The target was the autoproteolytic subunit of translesion error-prone DNA polymerase V from Oxalobacter, or possibly one domain of it: MATVFPLPHTDSANSRIDLNDIFNIHKPSCFLLRVKGESMTGIGIFEGDTVVVDRSIPPRNSHIVVAAVNGRFLIRRLQKNRTTVRLLPENPAYRAIEPAQGEEMQVWGVVTACLKKLL

The starting binder was an antibody Fv: VH: EVQLVESGGGLVQPGGSLRLSCAASGFTVSSYSIHWVRQAPGKGLEWVGALWTSGSTDYNSNLKSRFTISRDTSKNTVYLQMNSLRAEDTAVYYCARREDGGEILTFKYWGQGTLVTVSS VL: DIQMTQSPSSLSASVGDRVTITCRASESISIFLSWYQQKPGKAPKLLIYNANTLQSGVPSRFSGSGSGTDFTLTISSLQPEDFATYYCKQWIDLPFTFGQGTKVEIK

Backbone model:
């Protein structure tokens, strides 16, 4: 059975929750992108969802990132070890991407939130 | 020092074939994606396709399978093979490459272009 | 395919004028938009990428703005060397597509 908790905010008479404050959407480095495809469904990110991407966060191992590979933008989990970089799906129907095998790749930004519109 | 020089343009009849060359200097062609962009006389720019560093290709869907991009790394050259040419393929053809360390899909370096005229 | 529509198709302006060119995408492209300048007989030159980031060596009188579907290129004080045609290009999805161009003529 699911339980809801109030989001952290002051116990003052503040009557509004601002998602822009919670997810830092006002930062100039933050962008909203629409999800296409199904590579990340295993962690609850589906086609049509909106992700918050922050370009100011240095990409680290295990971050969910937006990356450009061969002219295509992808959402993947970054696997980053001392000398190895891979882009992992969260869906077994998809393969990992290993840019060290000649693929041109740029990590564009780190995904910090996924927003799902239910209506 | 990065230079791209297109060649191989000229007059060709409809239905004919032509191979364009993009000779690179100042860098190794296999280290960067190379893109072809064309411009019909008096018209705007149209992306034709790309050869990615892996050797795979993508093309504008409007060109079907009539065009093929390849490279010869020993000559440091990228080719655009154009078959079954039509009057609408008349254009100046450019090759382009990104800046070092820049955004990978922005075109800093361009050749001067080569004119292909398809006419009876 | 994502269609890019520029406005106006052409304009005439005097040296020193503020010039504004717009570009509209048929669907959201976030900030994945570049602006190019092309002079007659020459290859295009990259001016701006990521909607508002000025390419190295481009004069500061050029600026870009917008996100989503509506984008603007502004020249704050037009100079004689700015006579050219300007193109926007989206690069979020293949095929990459350009606007039809805006010709800027100097009186």
């Amino acid at each position: 059975m699911a339980t809801v908790f109030p989001l952290p905010h002051t116990d003052s008479a503040n009557s509004r929750i601002d998602l822009n404050d919670i997810f830092n959407i006002h930062k100039p480095s933050c962008f909203l992108l629409r999800v296409k495809g199904e590579s990340m469904t295993g962690i609850g990110i589906f086609e049509g969802d909106t992700v918050v991407v922050d370009r100011s966060i240095p990409p680290r191992n295990s971050h969910i990132v937006v990356a450009a590979v061969n002219g295509r933008f992808l959402i993947r989990r970054l696997q980053k070890n001392r000398t190895t970089v891979r882009l992992l799906p969260e869906n077994p129907a998809y393969r990992a991407i290993e840019p060290a095998q000649g693929e041109e790749m740029q990590v564009w930004g780190v995904v910090t939130a996924c927003l799902k519109k239910l209506l | 020092e990065v230079q791209l020089v297109e060649s191989g343009g000229g007059l060709v009849q409809p239905g004919g074939s032509l191979r364009l060359s993009c000779a690179a200097s100042g860098f190794t062609v296999s280290s960067y994606s190379i893109h072809w962009v064309r411009q019909a006389p008096g018209k705007g720019l149209e992306w034709v396709g790309a050869l990615w560093t892996s050797g795979s290709t993508d093309y504008n869907s409007n060109l079907k399978s009539r065009f093929t991009i390849s490279r010869d790394t020993s000559k440091n050259t990228v080719y655009l093979q154009m078959n079954s040419l039509r009057a609408e393929d008349t254009a100046v053809y450019y090759c382009a490459r990104r800046e070092d360390g820049g955004e990978i899909l922005t075109f800093k370096y361009w050749g001067q272009g080569t004119l292909v005229t398809v006419s009876s | 395919d994502i269609q890019m529509t520029q406005s106006p198709s052409s304009l005439s302006a005097s040296v020193g004028d503020r010039v504004t060119i717009t570009c509209r995408a048929s669907e959201s492209i976030s900030i994945f938009l570049s602006w190019y300048q092309q002079k007659p007989g020459k290859a295009p030159k990259l001016l701006i990428y990521n909607a508002n980031t000025l390419q190295s060596g481009v004069p500061s009188r050029f600026s870009g703005s917008g996100s989503g579907t509506d984008f603007t290129l502004t020249i704050s004080s037009l100079q004689p060397e700015d006579f050219a045609t300007y193109y926007c290009k989206q690069w979020i999805d293949l095929p990459f597509t350009f606007g039809q161009g805006t010709k800027v003529e100097i009186k």

The site comprised target strand residues F31, L32, L33, A68, R72, F73, M105, Q106 and W108, and loop residues K36, R55, N70, G71, G102, E103 and E104. Binder residues are marked HC (heavy chain) or LC (light chain) and numbered sequentially along each chain; unmarked residues are the target's. At the start, the LC covered the aromatics F31, F73 and W108, while the HC lay against N70, G71 and E104. All structures and outcomes were computed, and none was checked by experiment.

## Mutant 1

HC I104V with LC F32W scored far below the starting design, which was the first reference. HC I104, in CDR-H3, had rested on A68, E104 and Q106, and LC F32, in CDR-L1, on F73 and W108. Valine shortened one side chain and tryptophan enlarged the other. No reliable pose emerged to show which mattered.

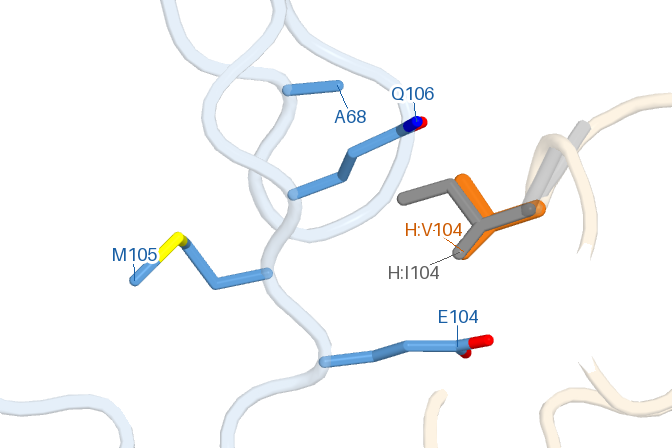
HC I104V overlaid on the reference pose near A68, E104, M105 and Q106, with the old side chain gray, the new one orange and target residues blue. Here and below, any dashes link polar atoms that lie close in one sampled model; some don't hold up in repeat predictions, and the text doesn't count them.

## Mutant 2

The calculation strongly disfavored LC I31T with LC D93E. LC I31 had packed against F31 and W108, and LC D93, in CDR-L3, had formed a salt bridge with K36. Threonine offers aromatics less nonpolar surface, and glutamate holds its charge farther out. Either could have hurt, but the mutant's placement was uncertain.

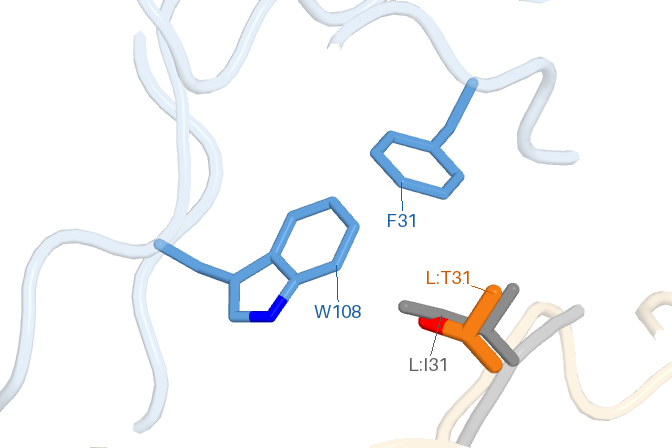
LC I31T overlaid on the reference pose beside F31 and W108.

## Mutant 3

HC S54A plus LC I92E ranked far worse than the reference. HC S54, in CDR-H2, had only grazed N70 and E103, and LC I92 had brushed F73. With no dependable new pose, these faint contacts explained little, although a carboxylate beside a phenyl ring may have been costly to bury.

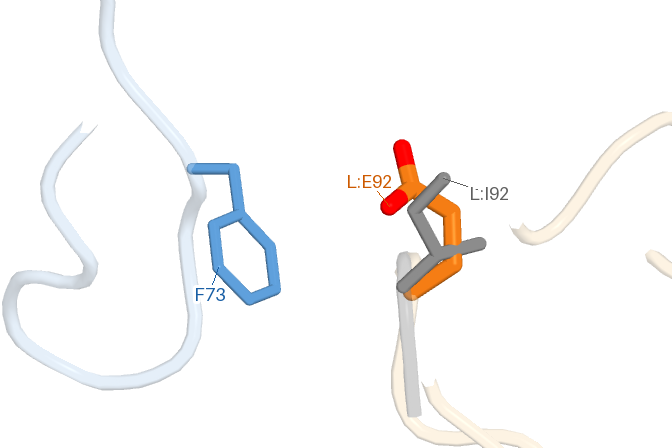
LC I92E overlaid on the reference pose next to F73.

## Mutant 4

Pairing HC E103M with LC L94E was expected to reduce affinity greatly. Methionine removed the CDR-H3 charge that had paired with R55, and glutamate replaced a leucine that had lain against R72. An acid near arginine might seem attractive, but the model found no convincing arrangement, and neither swap could be blamed individually.

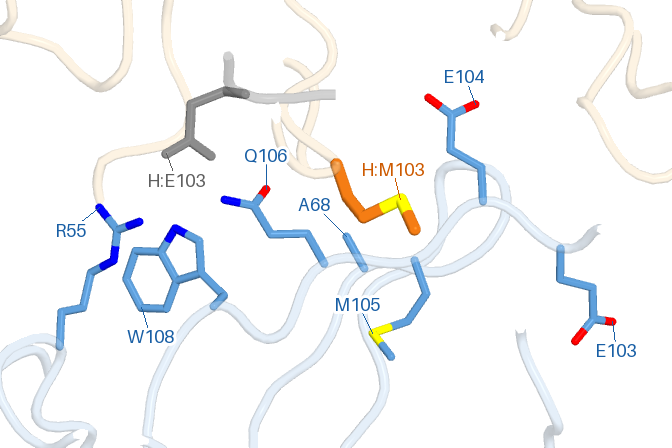
HC E103M overlaid on the reference pose among R55, Q106, W108 and their neighbors.

## Mutant 5

HC W52H with HC T53R underperformed the reference in silico. In CDR-H2, the tryptophan had covered N70 and G71, while the threonine had packed on E104 and hydrogen-bonded to its backbone. The new pose was unreliable, but a smaller ring and a much longer neighbor plausibly spoiled this close fit.

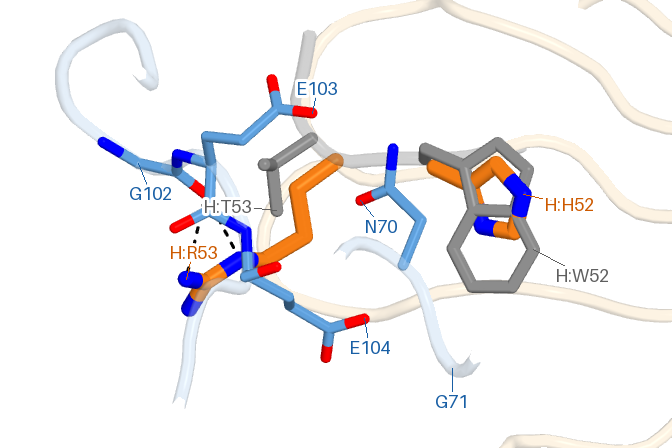
HC T53R and HC W52H near N70, G71, G102, E103 and E104.

## Mutant 6

HC S54G with HC I104V scored far below the reference, again without a trustworthy pose. Glycine removed a side chain that had hardly reached N70 and E103, and valine trimmed the one lying on A68, E104 and Q106. Both mutants containing this valine fared badly, which cast suspicion on it, though it was never tested alone.

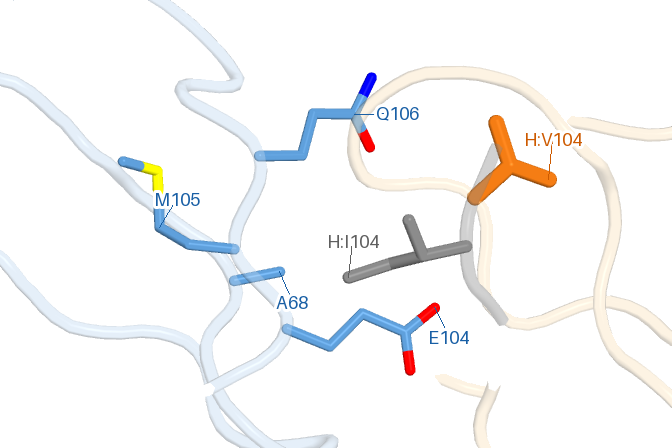
HC I104V overlaid on the reference pose by A68, E104, M105 and Q106.

## Mutant 7

The swaps HC S54T and LC I31L were heavily disfavored by the calculation. Threonine added a methyl group near N70 and E103, and leucine moved the branch point of the side chain against F31 and W108. These conservative changes left the binder without a credible pose, for reasons the old contacts did not reveal.

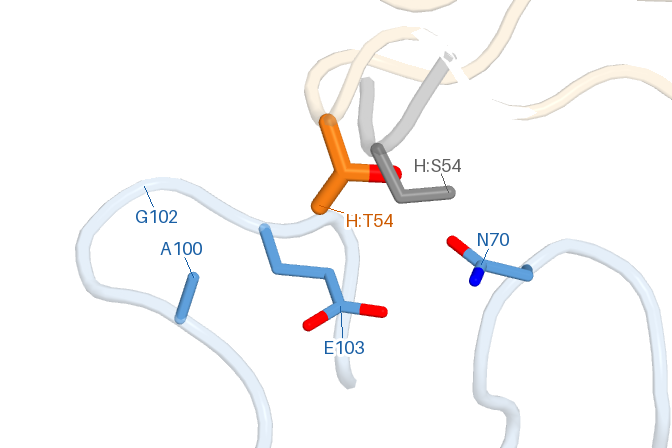
HC S54T near N70, A100, G102 and E103.

## Mutant 8

HC S54N with LC F96W outperformed the reference in silico. Where serine had made only glancing contact, asparagine hydrogen-bonded to N70 and packed against G102 and E103. LC W96, in CDR-L3, skimmed G71 just as phenylalanine had, and the HC I104 backbone gained a hydrogen bond to Q106.

The amide's reach, which alanine, glycine and threonine lack, was the likelier explanation, although the swaps were not separated. Both were carried into the new reference.

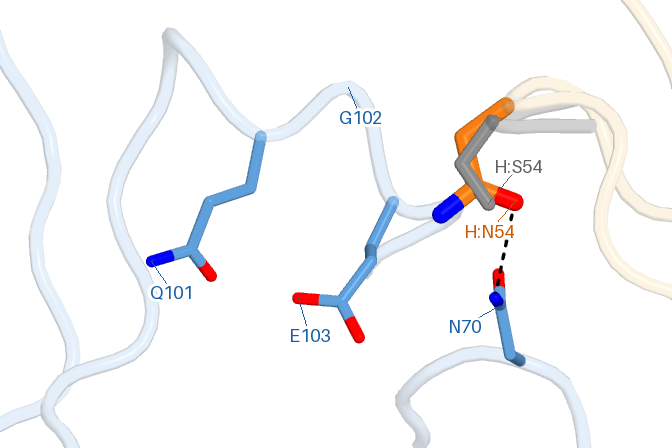
HC S54N near N70, Q101, G102 and E103.

## Mutant 9

Combining HC W52Y and LC L94P gave a mutant that ranked far worse than the new reference and could not be placed with confidence. Tyrosine offered a smaller ring to N70 and G71. Proline removed the leucine lying along R72 and constrained the CDR-L3 backbone. Lost packing at either spot may have contributed.

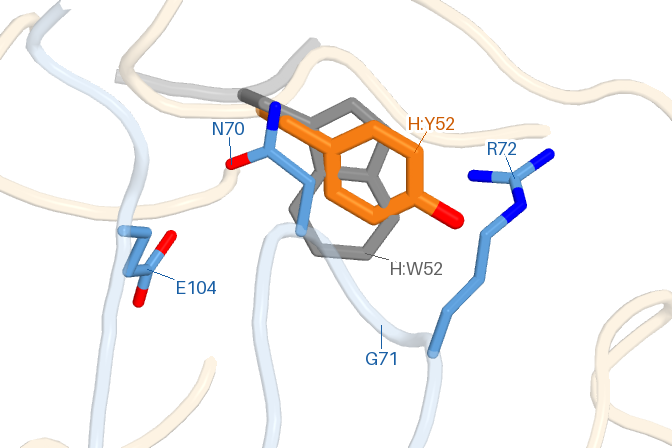
HC W52Y overlaid on the reference pose by N70, G71, R72 and E104.

## Mutant 10

HC E103Q with LC N50P was expected to enhance affinity. Glutamine gave up a salt bridge with R55 and a hydrogen bond to W108, and packed on W108 instead. In CDR-L2, proline also settled against W108, whereas asparagine had only brushed R55.

Elsewhere, LC E27 paired with K36, LC S30 hydrogen-bonded to the L32 backbone, and LC F32 reached F31. Hydrogen bonds were lost from HC S33 to E104, HC S56 to N70 and HC I104 to Q106. Fuller coverage of the aromatic patch and the new LC contacts apparently outweighed the losses, and this mutant became the reference.

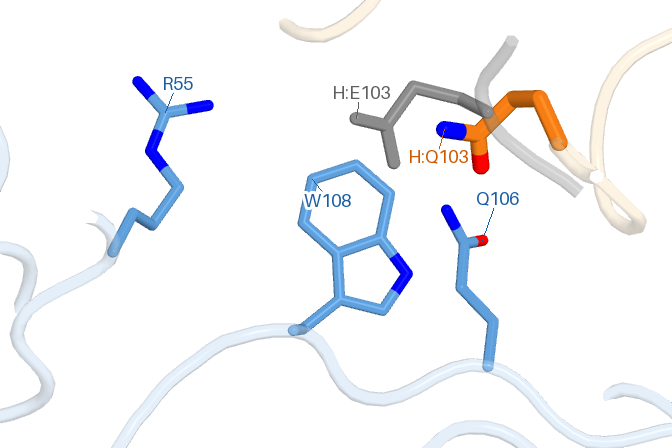
HC E103Q near R55, Q106 and W108.

## Mutant 11

HC I104W together with LC F32I scored far below the reference. The isoleucine in CDR-H3 had packed on E104, but tryptophan lay against R55 and W108. LC I32 kept F73 and W108 while losing F31, and both HC Q103 and LC W91 lost their packing on W108. The bulky newcomer may have displaced them while the smaller LC residue left F31 less covered.

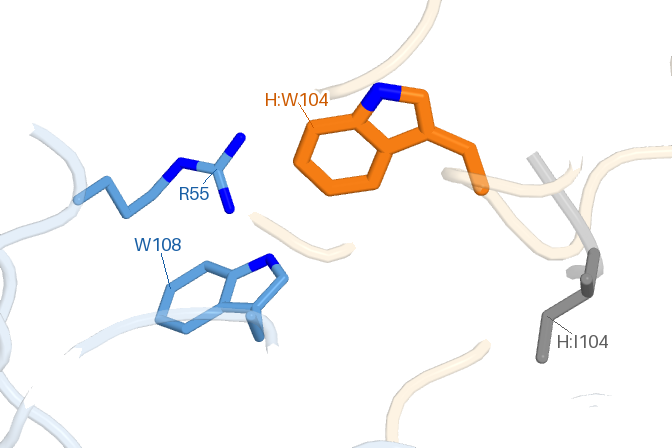
HC I104W by R55 and W108, with the old binder overlaid on the new pose.

## Mutant 12

A large drop in affinity was predicted for HC W52A with LC D93G. Alanine removed the ring over N70 and G71, and glycine removed an acid paired with K36. No reliable pose remained. Every replacement of HC W52 accompanied a decline, suggesting that its broad ring mattered, though each came with another swap.

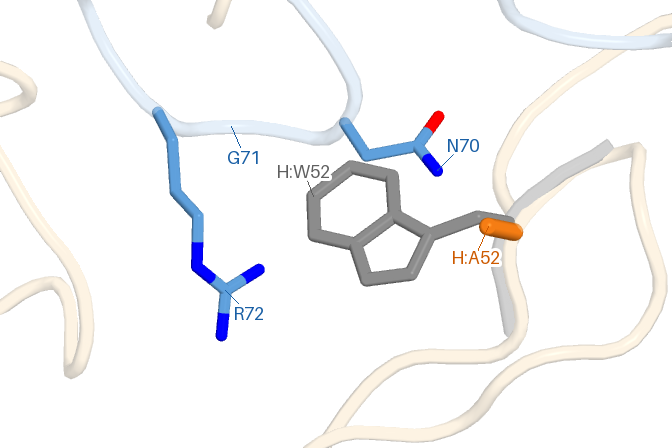
HC W52A overlaid on the reference pose near N70, G71 and R72.

## Mutant 13

The calculation favored HC I104Q with LC W91F. Isoleucine had packed only on E104, whereas glutamine extended along E104, M105 and Q106. It hydrogen-bonded to the M105 backbone, and its own backbone bonded to Q106. A slender polar side chain seemed to suit this strand.

LC F91 preserved the packing on F73 and W108. HC S33 and HC N54 regained hydrogen bonds to E104 and N70, respectively, and LC Y49 met W108 as HC Q103 left it. Both swaps entered the reference.

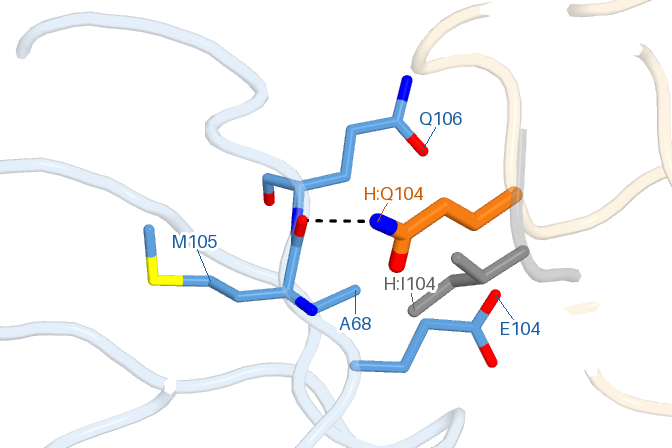
HC I104Q near A68, E104, M105 and Q106.

## Mutant 14

HC S31G with LC I92L ranked about level with the reference. In CDR-H1, serine had made no consistent contact, and glycine only grazed E104. Leucine packed on F73, where isoleucine had skimmed L33 and F73. HC N54 gained packing on E103, but HC Q104 lost it on Q106. These small shifts may have canceled out, and the reference stayed.

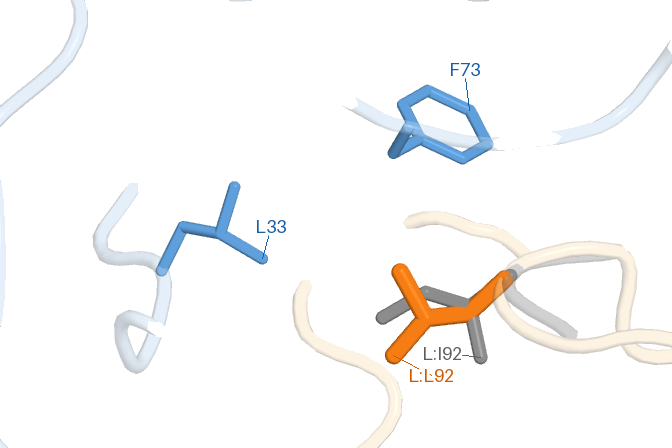
LC I92L beside L33 and F73.

## Mutant 15

HC S33A plus HC Q104P left predicted affinity essentially unchanged. Alanine lost the hydrogen bond to E104. Proline kept packing on Q106 but gave up glutamine's other contacts, including its hydrogen bonds. The contacts did not explain the tie, which suggested those bonds were dispensable here. Neither swap was kept.

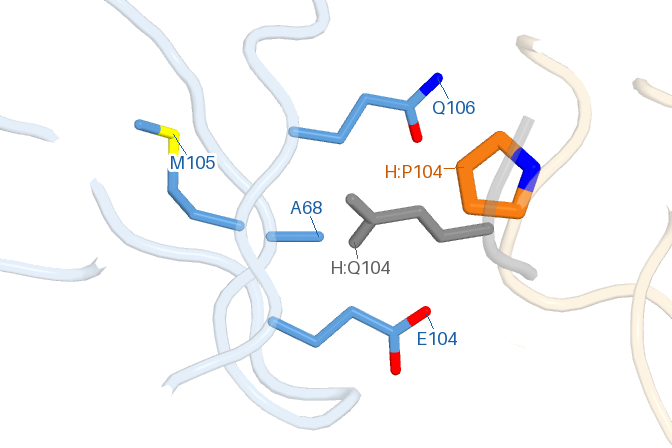
HC Q104P near A68, E104, M105 and Q106.

## Mutant 16

HC L105F with LC Y49E scored on a par with the reference. The CDR-H3 leucine had packed on F73 and the framework tyrosine on W108, but neither replacement held a steady contact. HC Q104 also lost its bond to the M105 backbone. Other LC residues may have covered both aromatics sufficiently. The reference was retained.

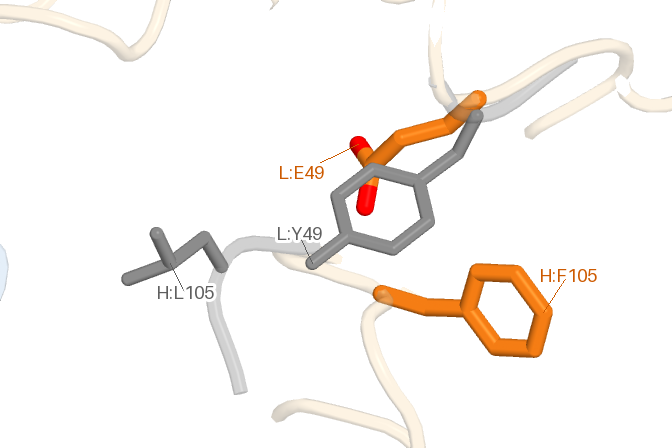
HC L105F and LC Y49E, with the old binder overlaid on the new pose and no target residue close enough to draw.

## The resulting design

Mutant 13 was the overall best and ranked far better than the start, with a confidently predicted interface. It carried HC S54N, HC E103Q, HC I104Q, LC N50P, LC W91F and LC F96W.

Its sequence was: VH: EVQLVESGGGLVQPGGSLRLSCAASGFTVSSYSIHWVRQAPGKGLEWVGALWTNGSTDYNSNLKSRFTISRDTSKNTVYLQMNSLRAEDTAVYYCARREDGGQQLTFKYWGQGTLVTVSS VL: DIQMTQSPSSLSASVGDRVTITCRASESISIFLSWYQQKPGKAPKLLIYPANTLQSGVPSRFSGSGSGTDFTLTISSLQPEDFATYYCKQFIDLPWTFGQGTKVEIK

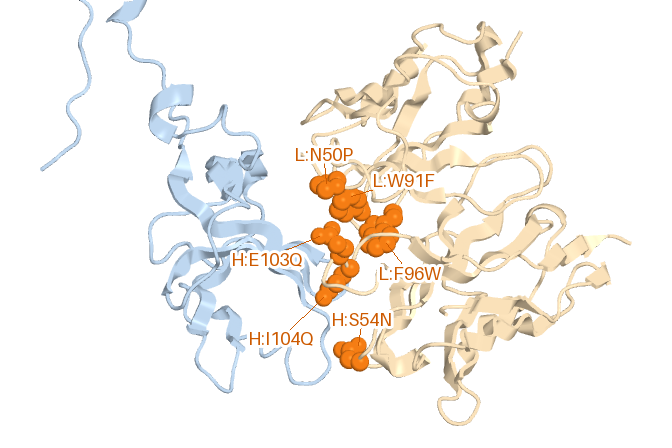
The whole final complex, with the target pale blue, the binder pale orange and side chains that differ from the start as orange spheres.

## What the target wanted

The predictions favored nonpolar cover for F31, F73 and W108, supplied by LC I31, LC F32, LC P50 and LC F91. Along the neighboring loops they favored the broad ring of HC W52 over N70 and G71, an amide at HC 54 for N70, and the compact HC T53 against E104. Glutamine suited HC 104, beside M105 and Q106, though proline was tolerated.

Complementary charges completed the modelled interface: LC E27 and LC D93 with K36, HC D58 with R72, and HC R98 with E104. A salt bridge to R55 proved optional.

The calculations argued against shrinking HC W52, putting valine or tryptophan at HC 104, adding an acid at LC 92, or replacing LC I31, LC F32, LC D93 or LC L94. Because all swaps came in pairs, these position-by-position preferences remained inferences.